The target is NrdI from the Terrabacteria group, a flavoprotein associated with ribonucleotide reductase. The site spans several helices, including the one nearest the C-terminus, along with neighbouring loops and the N-terminus.

Target sequence: MLIVYASKTGNVERFVRKLPAPRLLRICTGEEEVSEPCVLLTYTTGLGQVPPEVERFARRNQTHIRAVAASGNRNWGSNYAKAADRLAASFGFKVIHKFELSGRTEDVTRFWEGVRALALPRA

Starting nanobody: QVQLVESGGGLVQAGGSLRLSCTASGRTGIIADVAWFRQAPGKERDRVSAIWFGDGDTWYHDSVKGRFTISRDNAKNTVYLQMNSLKPEDTAVYYCAATVIDLSPTFTFSDYWGQGTQVTVSS

Predicted complex (target, then binder):
Amino acid sequence: MLIVYASKTGNVERFVRKLPAPRLLRICTGEEEVSEPCVLLTYTTGLGQVPPEVERFARRNQTHIRAVAASGNRNWGSNYAKAADRLAASFGFKVIHKFELSGRTEDVTRFWEGVRALALPRA
Amino acid sequence: QVQLVESGGGLVQAGGSLRLSCTASGRTGIIADVAWFRQAPGKERDRVSAIWFGDGDTWYHDSVKGRFTISRDNAKNTVYLQMNSLKPEDTAVYYCAATVIDLSPTFTFSDYWGQGTQVTVSS
Repeated sequence: MLIVYASKTGNVERFVRKLPAPRLLRICTGEEEVSEPCVLLTYTTGLGQVPPEVERFARRNQTHIRAVAASGNRNWGSNYAKAADRLAASFGFKVIHKFELSGRTEDVTRFWEGVRALALPRA
Repeated sequence: QVQLVESGGGLVQAGGSLRLSCTASGRTGIIADVAWFRQAPGKERDRVSAIWFGDGDTWYHDSVKGRFTISRDNAKNTVYLQMNSLKPEDTAVYYCAATVIDLSPTFTFSDYWGQGTQVTVSS
């Protein structure tokens, strides 16, 4: 599975390195193009906004993005991982997981449960 | 491989209704979602609506909320888009797309697209 991610402070980078995912693409400019289905992982700004490079990537590649997950900081309250919700509202991506900072082992499990839940009911 | 066939497009007066169908056939993995996209001349292909097979959740672009309804008939392997209160701005080629997921440990997504069906809304 192709995982496309953006990371500002290293949190999302550390999370994707915990996944047994075979392929990663880092968003640098937002002008990157994909030709296959992918899952998008993003960080959230302190105001709960989608990072500009992520929004540009999403608009350019929306036909290939099947799901989104976001890192957040619970100290931001209602803005916790809100980038995922904004992307879902704007582009119709399924939010499969939100995790704090770089995530824990449970977040890896819940991420894969979220991918499975795209096709199958949760147990 | 999966084959998708759209039908139900045509010419309709503003305020009218159409029902699009997307029928899947062939060898499939597990379908995670079906989405409808549309592309007007000179514009990008945008997601209009989606339905996720895992939980039955749906999504609608703001421009079609309250007017369009996506639904699924499992017995016929068909997804429908009921389009009511049509406007000239809805004129586009409509495409259905399916995301197929392989539930192996690394999960693999595959995309399949229909040929498109023309919808024309006259004033």

All structures and effects here come from computational prediction, and no binding has been measured. Numbering runs sequentially along each chain, without an antibody scheme. Residues belong to the nanobody unless marked as the target's, and the parent is the best design so far.

## G54A

What does G54A do in CDR2, where the glycine makes a backbone hydrogen bond with target L118?

Predicted affinity rises, and this variant becomes the parent. A54 gives up the hydrogen bond and rests against target L120 and P121, suggesting that a methyl group suits this nonpolar patch.

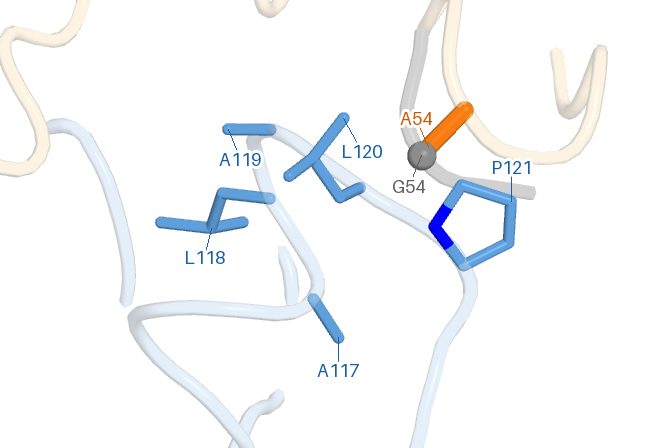
G54A near target L118, L120 and P121, with the old side chain gray, the new one orange and target residues blue. Dashes in these pictures mark polar contacts in a single prediction; a bond that most other predictions lack is treated as absent in the text.

## W52D+T99D

W52 lies against target G92 and K94, and T99 hydrogen-bonds to target R66. What if both become aspartate?

Predicted binding is much weaker, and no reliable pose emerges. Although the nearby target residues are positive, the added acids probably cannot replace the lost packing. Neither substitution is tested alone.

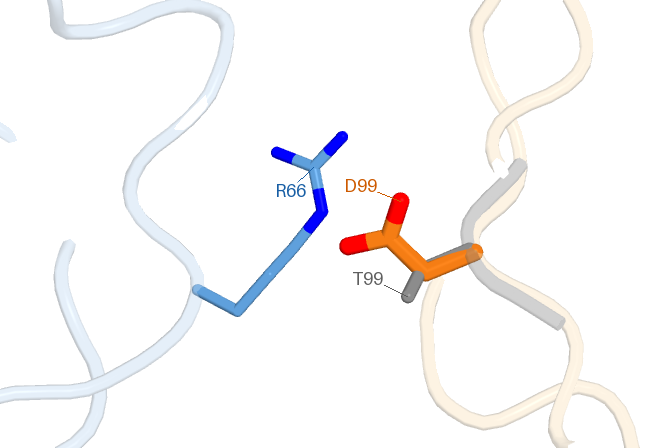
T99D laid onto the parent's pose, beside target R66.

## D55N+S110V

How does D55N+S110V fare, given that D55 forms a salt bridge with target K94 and S110 grazes target P37?

Computed binding goes down. N55 only brushes the lysine, V110 has no lasting contact, and I101 leaves target L118. The lost salt bridge is a plausible cause, though the valine may contribute.

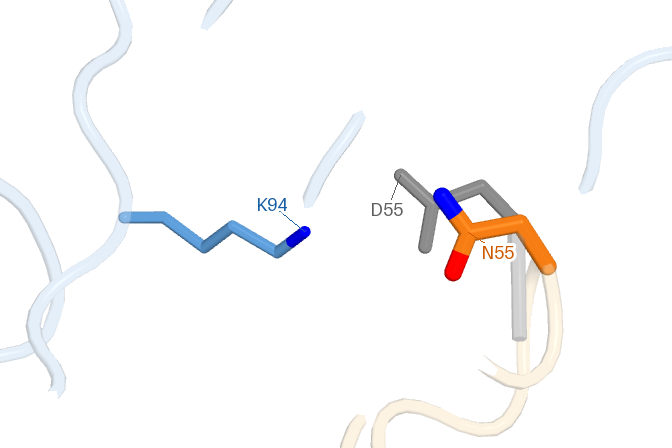
D55N beside target K94.

## D111T

In CDR3, D111 sits against target P37 and pairs with the charge of target R66. What follows from D111T?

Predicted affinity is essentially unchanged, and the parent stays. T111 only skims both residues, so this salt bridge seems to add little, perhaps because stripping water from the charges offsets their attraction.

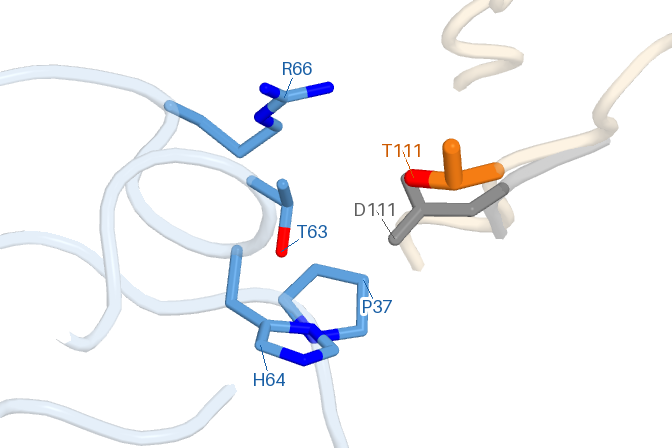
D111T with target P37, H64 and R66.

## A32S+F109L

A32 in CDR1 grazes target L118, while F109 in CDR3 contacts target M1, P37, R66, V115 and L118. What does A32S+F109L bring?

The variant is expected to be a stronger binder, and both substitutions carry forward. S32 nestles against target L118 and hydrogen-bonds to its backbone, and D111 gains a hydrogen bond to target H64. L109 retains target M1, P37 and R66. The new bonds may outweigh the reduced packing, but the two substitutions cannot be separated.

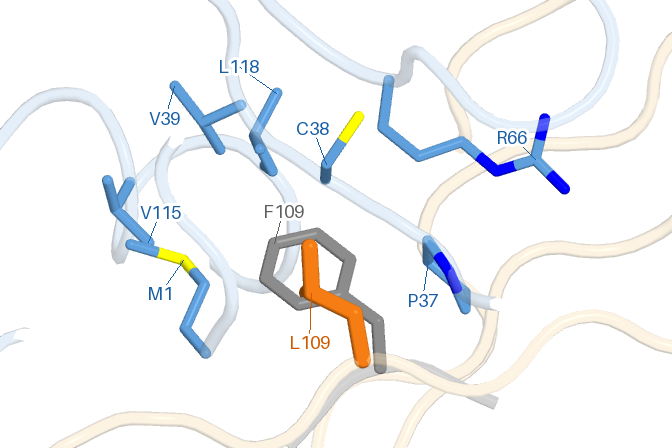
F109L among target M1, P37, R66, V115 and L118.

## F107W

F107 rests on target W112, V115 and R116. How does tryptophan compare?

Predicted affinity falls. W107 touches the same residues, so the contacts do not explain the result; the larger ring may simply fit less comfortably.

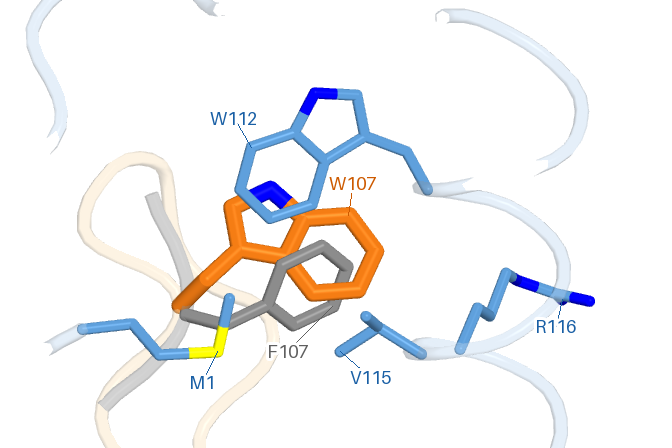
F107W with target W112, V115 and R116.

## T106G+D111E

T106 has no stable contact, whereas D111 engages target P37, H64 and R66. What happens with T106G+D111E?

Computed binding goes up, making this the new parent. G106 brushes target M1 and W112. E111 keeps the aspartate's interactions and adds packing against target H64, while L103 reaches target R116. The longer acid, a more flexible loop, or both could be responsible.

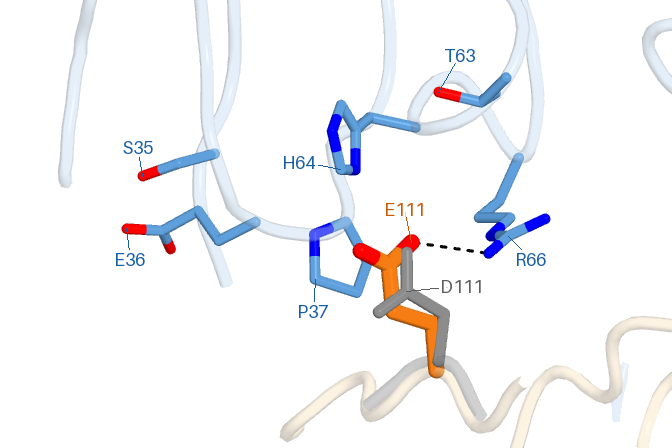
D111E with target P37, H64 and R66.

## S32N+S110T

What does S32N+S110T do, when S32 hydrogen-bonds to the backbone of target L118 and S110 lightly touches target P37?

Predicted affinity falls sharply, and the nanobody cannot be placed with confidence. Asparagine may be too large for the serine's close approach to the backbone, although an effect of T110 cannot be excluded.

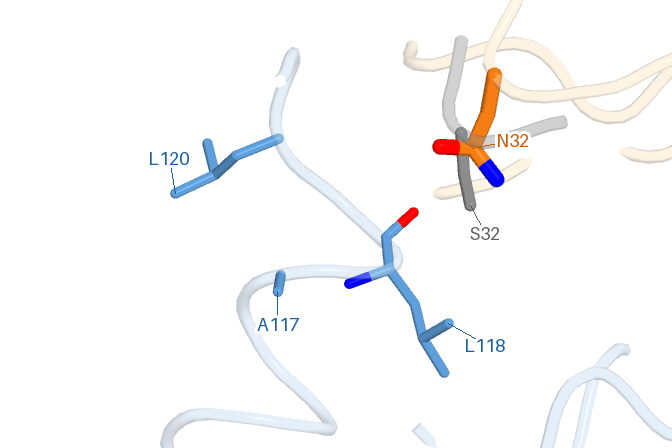
S32N near target A117, L118 and L120.

## I30Q+S32R

In CDR1, I30 lies against target A119 and L120, and S32 against target L118. How does I30Q+S32R turn out?

This variant is expected to be a far weaker binder and has no dependable pose. Glutamine brings polarity to a nonpolar contact, and arginine adds bulk and charge at the helix end; either might disrupt the fit.

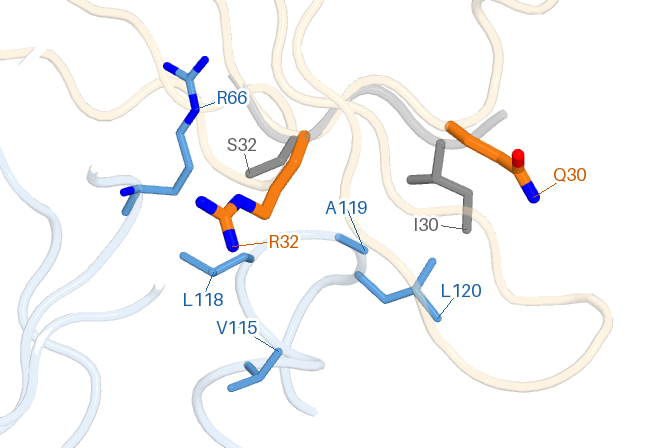
I30Q+S32R laid onto the parent's pose, near target R66, L118, A119 and L120.

## D33L+F107G

D33 makes no consistent contact, while F107 covers target W112, V115 and R116 and shares a backbone hydrogen bond with target M1. What comes of D33L+F107G?

Computed binding drops steeply, leaving the pose uncertain. Removing the aromatic ring from the target helix is a likely cause, though D33L may also matter.

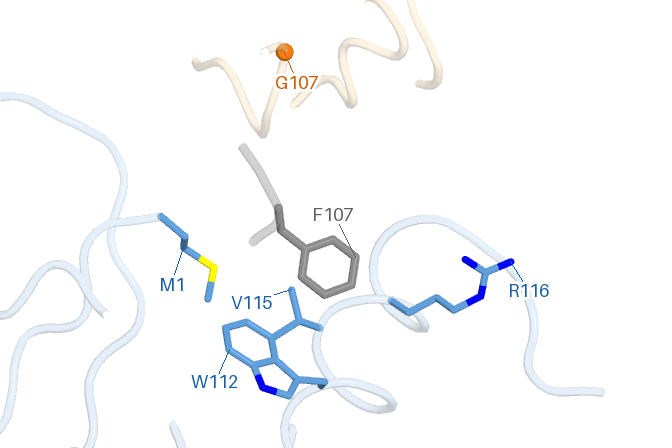
F107G laid onto the parent's pose, with target M1, W112, V115 and R116.

## G106K+F107R

G106 skims target M1 and W112, next to where F107 meets the helix. What is the effect of G106K+F107R?

Predicted binding is far weaker. K106 finds no steady partner, and R107 only grazes target A119 and P121. The interface shifts: S32 loses target L118, and D33 pairs with target R66. Positive side chains probably suit this largely hydrophobic patch poorly, especially beside target R116.

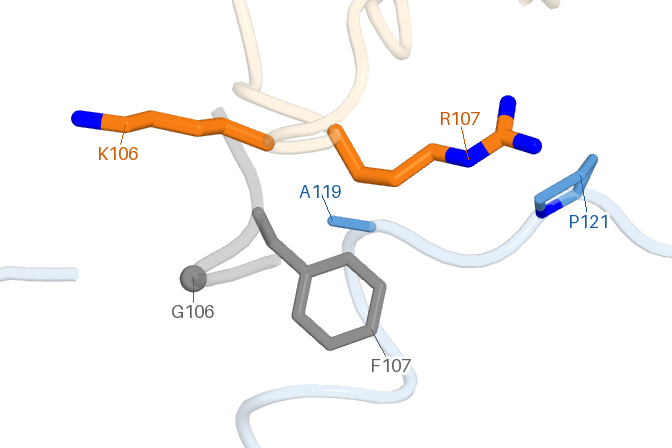
G106K+F107R with the parent laid onto the new pose, near target A119 and P121.

## L109A

L109 fits against target M1, P37 and R66. What does shortening it to alanine do?

There is a large fall in predicted affinity. A109 still touches target M1 and P37 but loses target R66, and L103 loses target R116. New bonds from D33 to target R66 and from G106 to target M1 do not compensate. Leucine apparently fills space that a methyl group cannot.

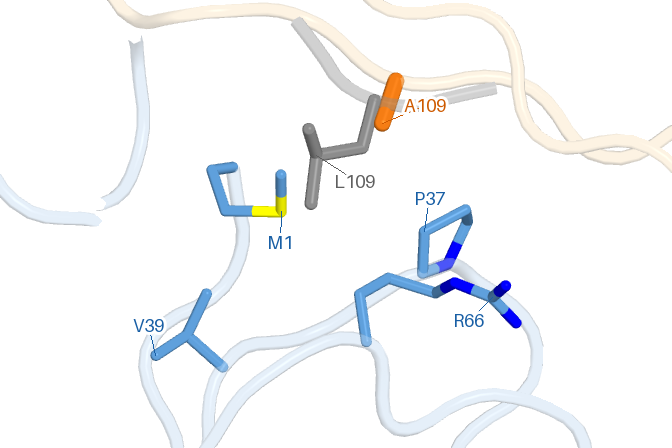
L109A among target M1, P37, V39 and R66.

## S110Y+E111L

S110 brushes target P37, and E111 bonds with target H64 and R66. Where does S110Y+E111L lead?

Computed binding goes down greatly, with no trustworthy pose. Leucine cannot make the glutamate's polar bonds. Yet D111T removes the charge with little effect in an earlier parent, so the bulky tyrosine or leucine's shape may matter as much.

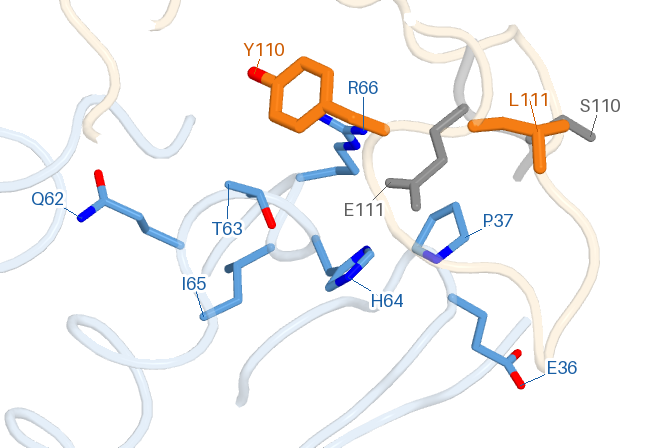
S110Y+E111L laid onto the parent's pose, near target P37, H64 and R66.

## S32D

What if S32, with its hydrogen bond to the backbone of target L118, alone becomes aspartate?

Predicted binding is much weaker, and no clear placement results. Serine's hydroxyl can donate a hydrogen bond to a backbone carbonyl; a charged aspartate cannot, and is probably repelled there.

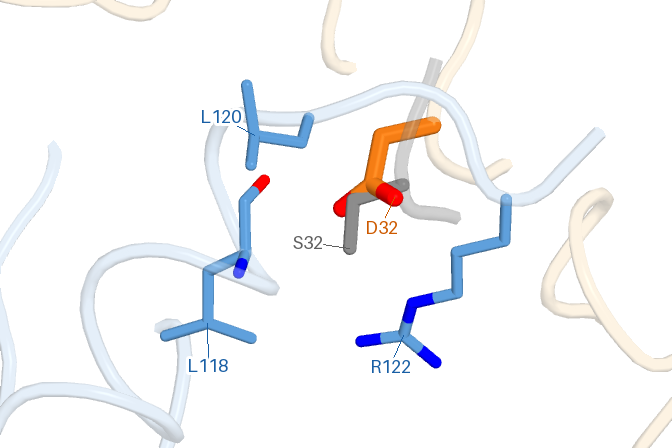
S32D near target L118, L120 and R122.

## W52A+D57S

W52 leans on target G92 and K94, and D57 forms a salt bridge with that lysine. How does W52A+D57S compare?

Predicted affinity falls a long way. A52 scarcely reaches the lysine, and S57 offers it a hydrogen bond without a charge. Lost aromatic packing and lost charge pairing may both contribute.

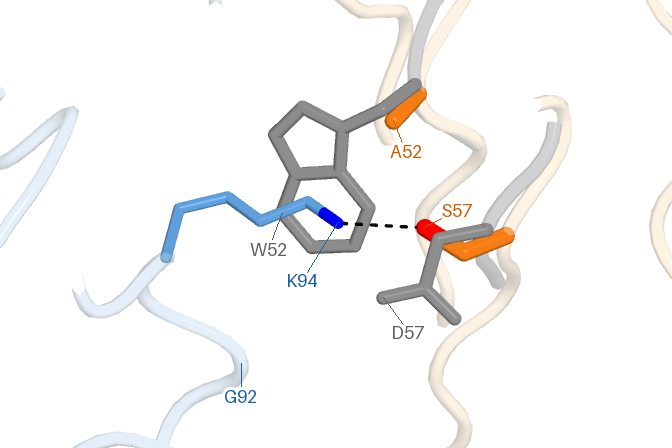
W52A+D57S with target G92 and K94.

## The resulting design

The best design is G54A+A32S+F109L+T106G+D111E, with a confidently modelled interface and much stronger predicted binding than the start.

Final sequence: QVQLVESGGGLVQAGGSLRLSCTASGRTGIISDVAWFRQAPGKERDRVSAIWFADGDTWYHDSVKGRFTISRDNAKNTVYLQMNSLKPEDTAVYYCAATVIDLSPGFTLSEYWGQGTQVTVSS

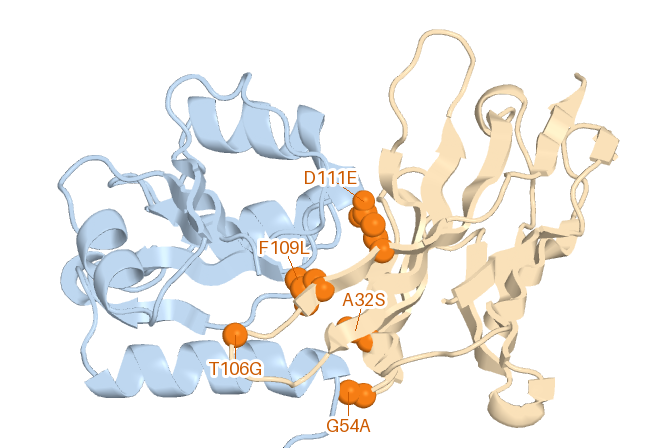
The final complex, with the target pale blue, the binder pale orange and side chains that differ from the start as orange spheres.

Along the target's last helix, the predictions favor phenylalanine at binder position 107, a small hydrogen-bond donor such as serine at 32, and alanine at 54 against target L120 and P121. Near target P37 and R66, they favor a leucine-sized hydrophobic residue at 109 and, together with G106, glutamate at 111, though the charge there may be dispensable. Around target K94, they favor keeping aromatic W52 and acidic D55 and D57, on the evidence of paired substitutions.

Single substitutions argue against aspartate at 32, tryptophan at 107 and alanine at 109. Paired ones also caution against larger side chains at 32 or 110, glycine or arginine at 107, and removing the ring at 52.